Nanobody edits against a Brix domain-containing protein

The target was a Brix domain-containing protein from a Micrarchaeota archaeon.

Target sequence: MITTSRYPSAKTRELAKRIAGKLRTFYVARGKKTIDGIAGHARKKGESEIIVIEEKDGIPEFASAIEVSETGKWKWARRTPVSEYAV

Starting nanobody, numbered sequentially along the chain: QVQLQESGGGLVQAGGSLRLSCAASGTPFFIIFTGWYRQAPGKERELVAGIYYGGRTNYADSVKGRFTISRDNAKNTVYLQMNSLKPEDTAVYYCAVEQISLLTVLRTFDYWGQGTQVTVSS

Structure prediction before any mutation:
Amino acid sequence: MITTSRYPSAKTRELAKRIAGKLRTFYVARGKKTIDGIAGHARKKGESEIIVIEEKDGIPEFASAIEVSETGKWKWARRTPVSEYAV
Amino acid sequence: QVQLQESGGGLVQAGGSLRLSCAASGTPFFIIFTGWYRQAPGKERELVAGIYYGGRTNYADSVKGRFTISRDNAKNTVYLQMNSLKPEDTAVYYCAVEQISLLTVLRTFDYWGQGTQVTVSS
């Protein structure tokens, strides 16, 4: 499952959608949703990971993973600069 | 970049079991697909089992019901449980990943392990 930080730029939103398409997974518009709300949605679909595309000043900067347990608890797992995938 | 370390190969009697591991290090993010491939002497390399990002699996017909692929995201490791092994399963087993590049047009790159020998004796 792929989403963004809140109030994403068009660039960040489009990158997240393209990544979701390549991974053949769900893109979820962030809107006003909390991490609890997104984690609940991921669990309902049987997914154990959420990737959040984060931005700074409208530019995608980091990708962060959230691990979702079978019990619905979640935690931040790893965070990586988006540039590390620009190979 | 992704670096892959395979383990768990060896010599086993027919009917036995082995569990292969493929541990990913470096930047194992945006992995589309992880596959186990095998190559027997004189044969072309073939896909044995694969797992997609979302958890969907695929198996070669020759291993269905005997082999199980699984993933542990916390350890960045993909496993191949091989049960009811046959002499025909003797091969070098390779792990490979398909990862998204974000540089341009979201192309993909393949990374391969060095291989691990599996030998099944009669």

All structures and binding outcomes here were predicted by computation, and none was measured in an experiment.

The first variant changed the binder's Tyr53 to Leu, in CDR2. The tyrosine had rested against the target's Leu23, Thr25 and Ile51 and hydrogen bonded to its Glu49. The modelled interaction got much weaker, and the starting nanobody remained the working design. The variant could not be placed reliably on the target. Leucine is hydrophobic but lacks both the ring and the hydroxyl, and either loss may have mattered.

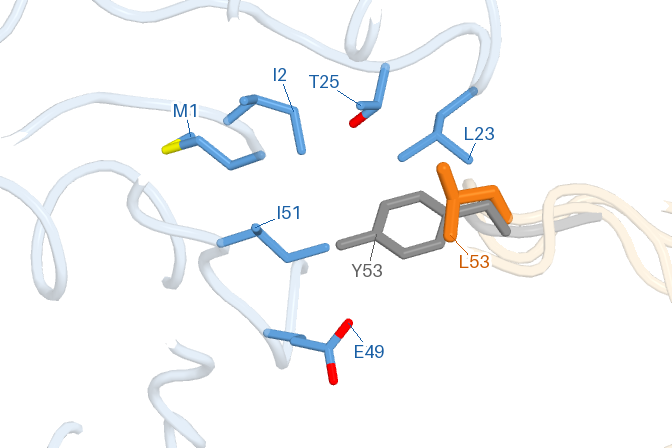
Tyr53 to Leu, overlaid on the earlier pose, with the old side chain gray, the new one orange and target residues, including Leu23, Glu49 and Ile51, blue. Here and below, any dashes link polar atoms that lie close in one sampled model; the text goes by what most predictions agree on, which may be fewer bonds.

In CDR1, the binder's Phe29 was changed to Ser. Its ring had covered the target's strand residues Ile51, Ala63, Ala65, Arg78 and Thr80, along with helical Tyr85. Computed binding went down, so the edit was dropped. Serine only grazed target Arg78, and CDR3 rearranged some of its contacts. A small polar side chain probably left too much of this largely nonpolar surface uncovered.

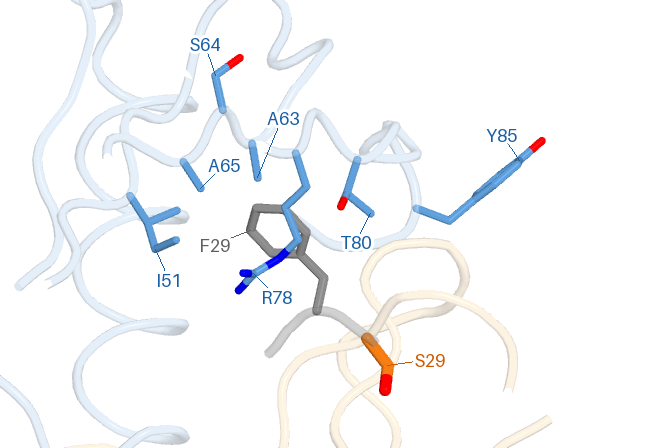
Phe29 to Ser, beside target Ile51, Ala63, Ala65, Arg78, Thr80 and Tyr85.

Another variant changed the binder's Tyr53 to Arg, replacing the residue that bonded to target Glu49 and lay against Leu23, Thr25 and Ile51. This was computed to be highly unfavorable and was not kept. No dependable pose emerged. Arginine could in principle pair with a glutamate, but a flexible, charged chain was presumably a poor substitute for a flat ring on the neighboring hydrophobic residues.

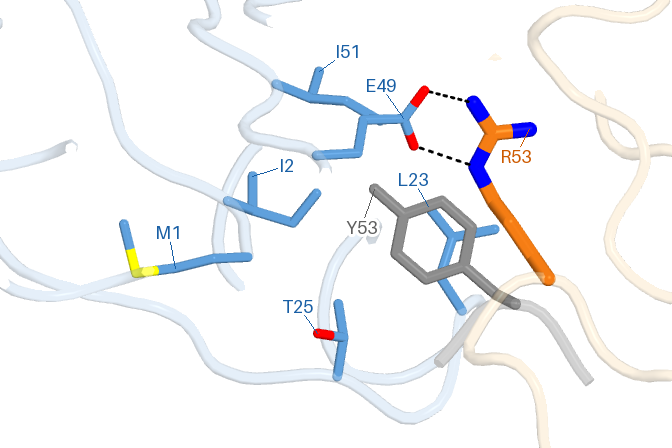
Tyr53 to Arg, near target Leu23, Thr25, Glu49 and Ile51.

The binder's Ile100, a CDR3 residue touching Lys22 and Leu23 on a target helix, was changed to Val. Computed binding stayed about level, and the working design kept isoleucine. Valine still met target Lys22 but no longer Leu23, while binder Ala74 gained a backbone hydrogen bond to target Glu67. Isoleucine's extra carbon apparently contributed little.

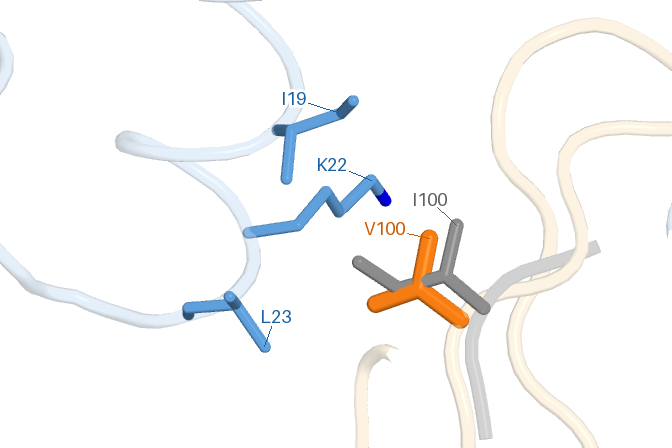
Ile100 to Val, with target Ile19, Lys22 and Leu23.

Next, the binder's Phe29 was changed to Met, at the position spanning target Ile51, Ala63, Ala65, Arg78, Thr80 and Tyr85. The modelled interaction got stronger, and this became the working design. Methionine kept all of those contacts except Tyr85. Binder Asn73 gained a hydrogen bond to target Ser48, and binder Leu102 traded packing on target Tyr85 for Thr80 and a backbone bond to Ser83. Together with serine, this suggested that the site needed hydrophobic bulk, and that a flexible chain might fit the strands better than a ring.

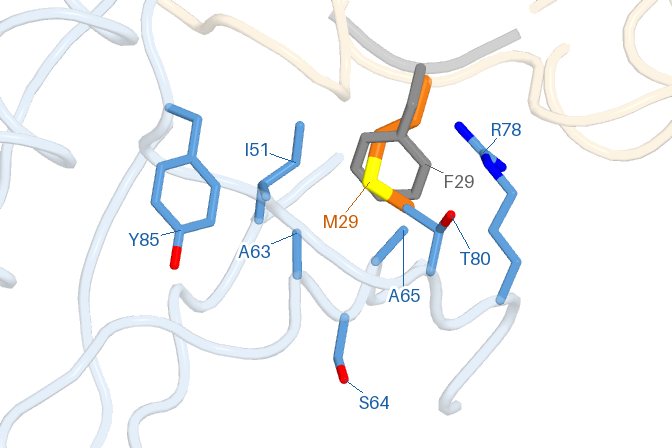
Phe29 to Met, against target Ile51, Ala63, Ala65, Arg78, Thr80 and Tyr85.

The neighboring CDR1 residue was then edited, Phe30 to Trp. The phenylalanine had sat among the target's Ile19, Ile51, Ile53, Ala63 and Val82, a hydrophobic cluster drawn from helices and strands. Computed binding fell sharply, and Phe30 stayed. With no reliable pose to inspect, the reason was uncertain, though the larger double ring may not have fitted.

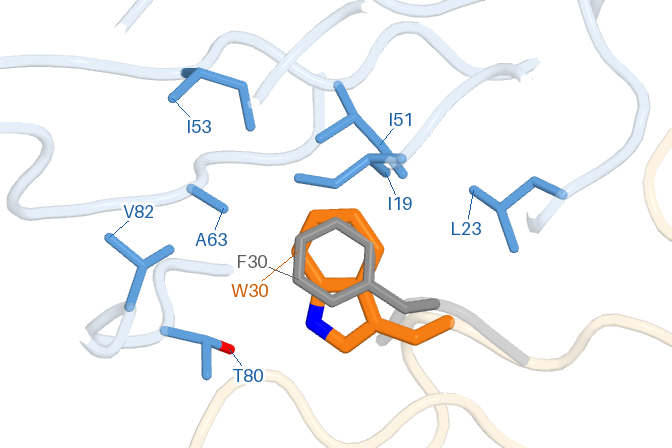
Phe30 to Trp, among target Ile19, Ile51, Ile53, Ala63 and Val82.

The binder's Tyr53 was changed to Ile. In the working design, the tyrosine packed against target Leu23, Thr25, Glu49 and Ile51 and hydrogen bonded to Glu49. The result was a far weaker modelled interaction, and the edit was discarded. The variant found no convincing position on the target. As with leucine, hydrophobicity alone seemed insufficient.

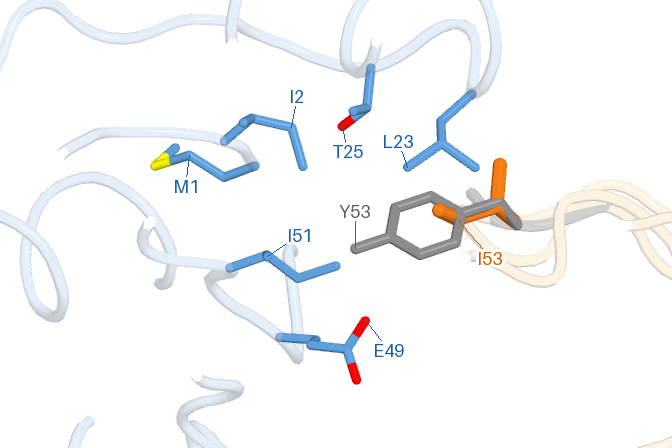
Tyr53 to Ile, overlaid on the earlier pose near target Leu23, Thr25, Glu49 and Ile51.

A further variant changed the binder's Tyr53 to Asp, replacing the same ring and its bond to target Glu49. It was computed to be strongly unfavorable, leaving the working design unchanged. Its pose was also uncertain. Aspartate would put a negative charge near the glutamate, but since neutral and positive replacements had also fared badly, the likelier common cause was losing tyrosine's shape and hydroxyl.

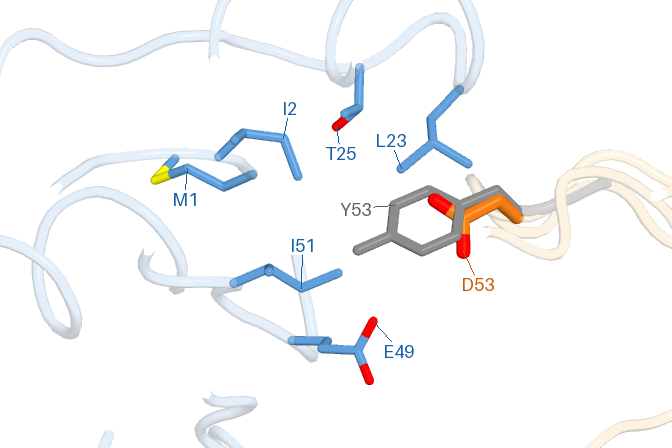
Tyr53 to Asp, overlaid on the earlier pose near target Leu23, Thr25, Glu49 and Ile51.

Back in CDR1, the binder's Pro28 was changed to Ile. The proline's only contact had been a backbone hydrogen bond to target Arg78. Computed binding went up, and Ile28 joined Met29 in the working design. Isoleucine made the same bond and nothing new, so the contacts did not explain the gain. Removing proline's backbone constraint may have let the loop settle more comfortably.

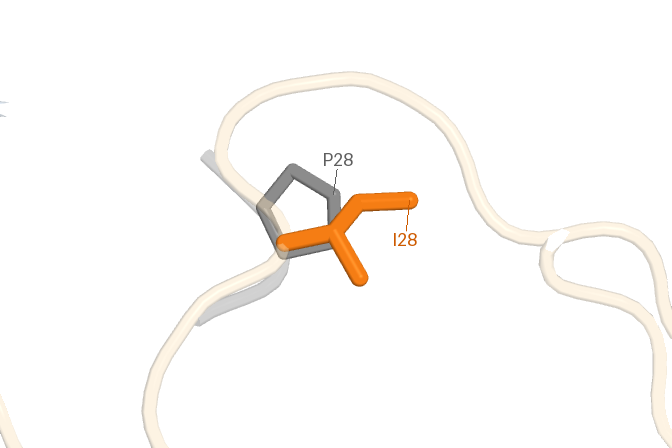
Pro28 to Ile, with no target residue near enough to be drawn.

The binder's Phe30, now in contact with target Ile19, Ile51 and Ala63, was changed to Ile. The modelled interaction weakened greatly, so phenylalanine was retained. The pose shifted, with isoleucine touching target Leu23 instead and binder Met29 losing target Ile51, Ala63 and Ala65. New contacts from binder Ile28, Leu103 and Val105 did not make up for it. Given the tryptophan result, the site seemed to require phenylalanine's particular size and shape, which may also have held Met29 in place.

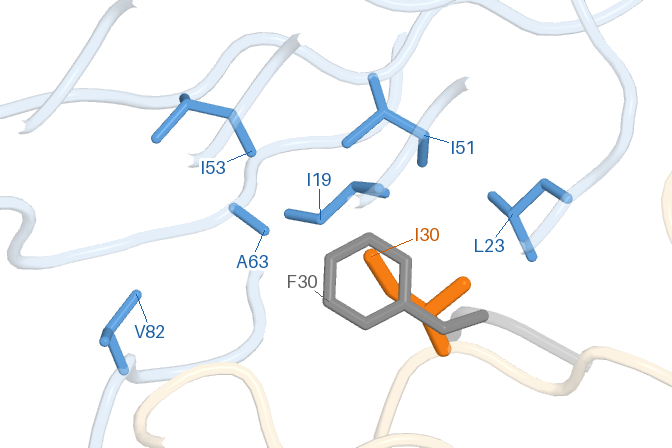
Phe30 to Ile, with target Ile19, Leu23, Ile51 and Ala63.

One variant combined two binder edits, Phe30 to Val and Ile100 to Phe. Phe30 had contacted target Ile19, Ile51 and Ala63, while Ile100 had touched target Lys22 and Leu23. Computed binding dropped steeply, and neither edit was carried forward. No trustworthy pose was obtained. The earlier results at position 30 made valine a plausible cause, but the two effects could not be separated.

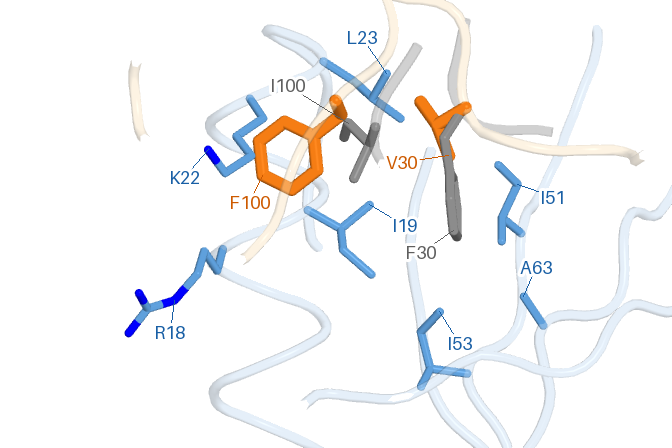
Phe30 to Val and Ile100 to Phe, overlaid on the earlier pose near target Ile19, Lys22, Leu23, Ile51 and Ala63.

Another pair, both in CDR3, was Gln99 to Arg and Ile100 to Val. The glutamine had no consistent target contact, and the isoleucine lay against target Lys22 and Leu23. The combination was computed to be favorable, and both edits entered the working design. Arg99 packed against target Tyr85 and hydrogen bonded to the backbone of Val87, while Val100 kept both helix contacts. Binder Ser101 also gained a bond to the backbone of target Ala86. Valine alone had been neutral in an earlier design, which pointed to arginine's long reach and hydrogen bond donors, although Arg99 was not tested alone.

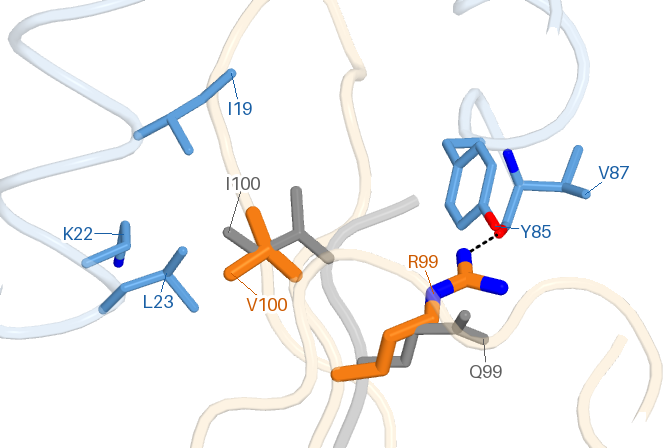
Gln99 to Arg and Ile100 to Val, with target Lys22, Leu23, Tyr85 and Val87.

The binder's Thr34, a CDR1 residue with no regular target contact, was changed to Ala. The modelled interaction became much weaker, and Thr34 was kept. Alanine made no steady contact either, but binder Thr27 lost target Glu84, and binder Ile28 lost the packing on target Arg78 and the backbone bond to Tyr85 that it had by then acquired. Threonine probably supported the shape of CDR1 from within the nanobody.

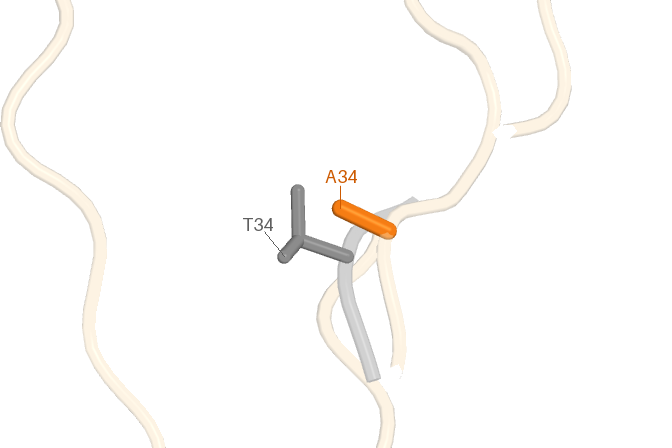
Thr34 to Ala, with no target residue within drawing range.

The binder's Arg99 was then changed to Val, replacing the side chain that lay on target Tyr85 and bonded to the Val87 backbone. Computed binding went down by a large margin, so arginine stayed. Valine had no lasting target contact. Binder Ile28 lost its contacts with target Arg78 and Tyr85, and Met29 lost target Ala65, although binder Leu106 gained a backbone bond to target Lys22. This supported a real role for arginine in the model, as neither valine nor glutamine had engaged that end of the target.

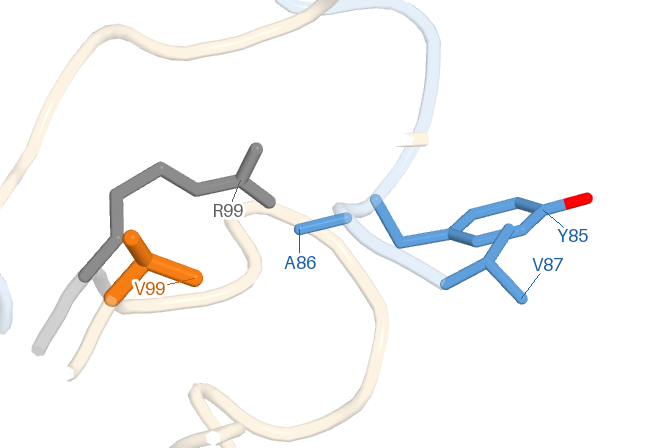
Arg99 to Val, beside target Tyr85, Ala86 and Val87.

Further along CDR3, the binder's Leu103, which touched target Ala86, was changed to Glu. The modelled interaction was essentially unchanged, and the working design kept leucine. Glutamate still touched target Ala86, while binder Val100 lost target Leu23. Tolerance of a charge suggested that position 103 sat at an exposed edge of the interface.

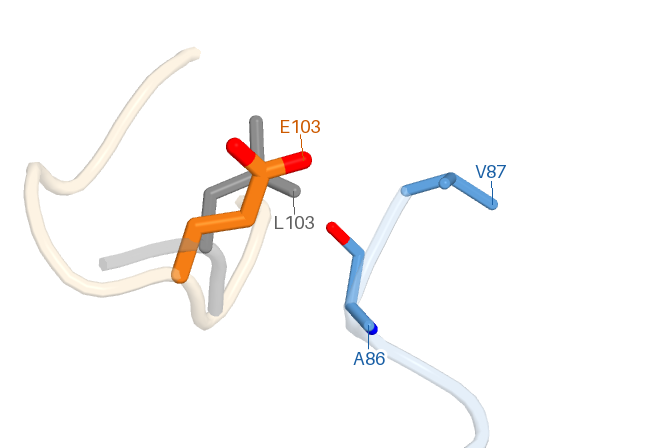
Leu103 to Glu, beside target Ala86 and Val87.

The binder's Val105, a CDR3 residue without a stable target contact, was changed to Pro. Computed binding rose, and the proline was adopted. It made no steady contact itself, but binder Ser101 switched its hydrogen bond from the backbone of target Ala86 to that of Val87. Proline may have stiffened the loop in a useful shape, though the contacts alone did not establish why.

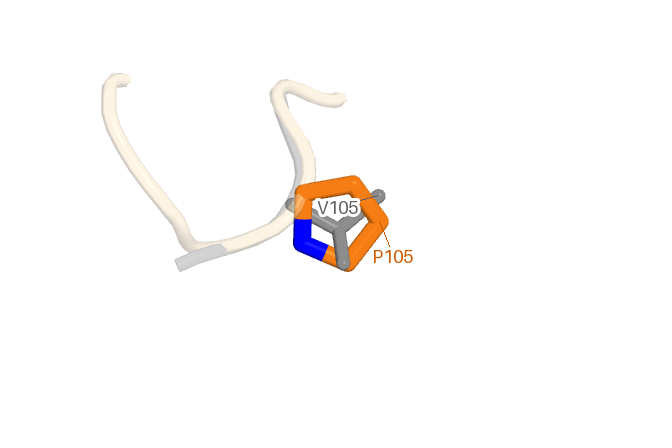
Val105 to Pro, with no target residue close enough to appear.

That variant was the best overall, carrying Pro28 to Ile, Phe29 to Met, Gln99 to Arg, Ile100 to Val and Val105 to Pro. Its modelled interaction was much stronger than the starting nanobody's, and its interface was predicted with confidence.

Final sequence: QVQLQESGGGLVQAGGSLRLSCAASGTIMFIIFTGWYRQAPGKERELVAGIYYGGRTNYADSVKGRFTISRDNAKNTVYLQMNSLKPEDTAVYYCAVERVSLLTPLRTFDYWGQGTQVTVSS

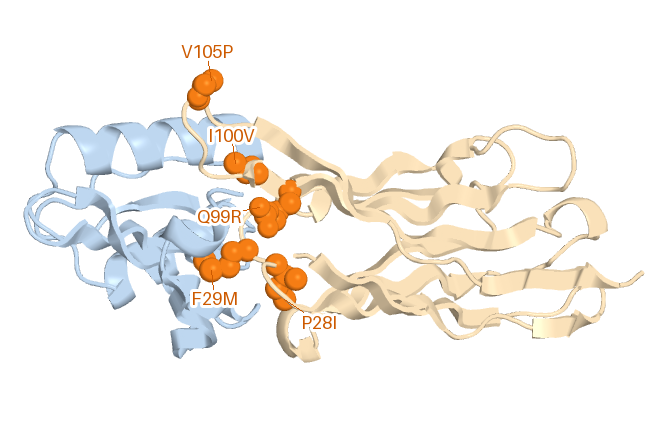
The whole final complex, with the target pale blue, the binder pale orange and the side chains that differ from the start as orange spheres.

The predictions favored a binder that covered the target's hydrophobic patch around Ile19, Leu23, Ile51 and Ala63 with closely fitting side chains. That meant phenylalanine at binder position 30, a sizeable, flexible hydrophobic residue such as methionine at 29, and tyrosine at 53, where it could both pack and hydrogen bond to target Glu49. In CDR3, they favored arginine at 99 to reach target Tyr85 and the Val87 backbone. Binder Leu102 and Leu106 added packing on the target's helices, but were never edited.

Loop shape appeared to matter too, with the predictions favoring isoleucine over proline at binder position 28, threonine at 34 and proline at 105. Position 100 accepted isoleucine or valine, and 103 accepted leucine or glutamate. The edits to avoid, by these predictions, were aliphatic or charged replacements for Tyr53, larger or smaller residues in place of Phe30, a small polar residue at 29, valine at 99, and trimming Thr34 to alanine merely because it did not touch the target.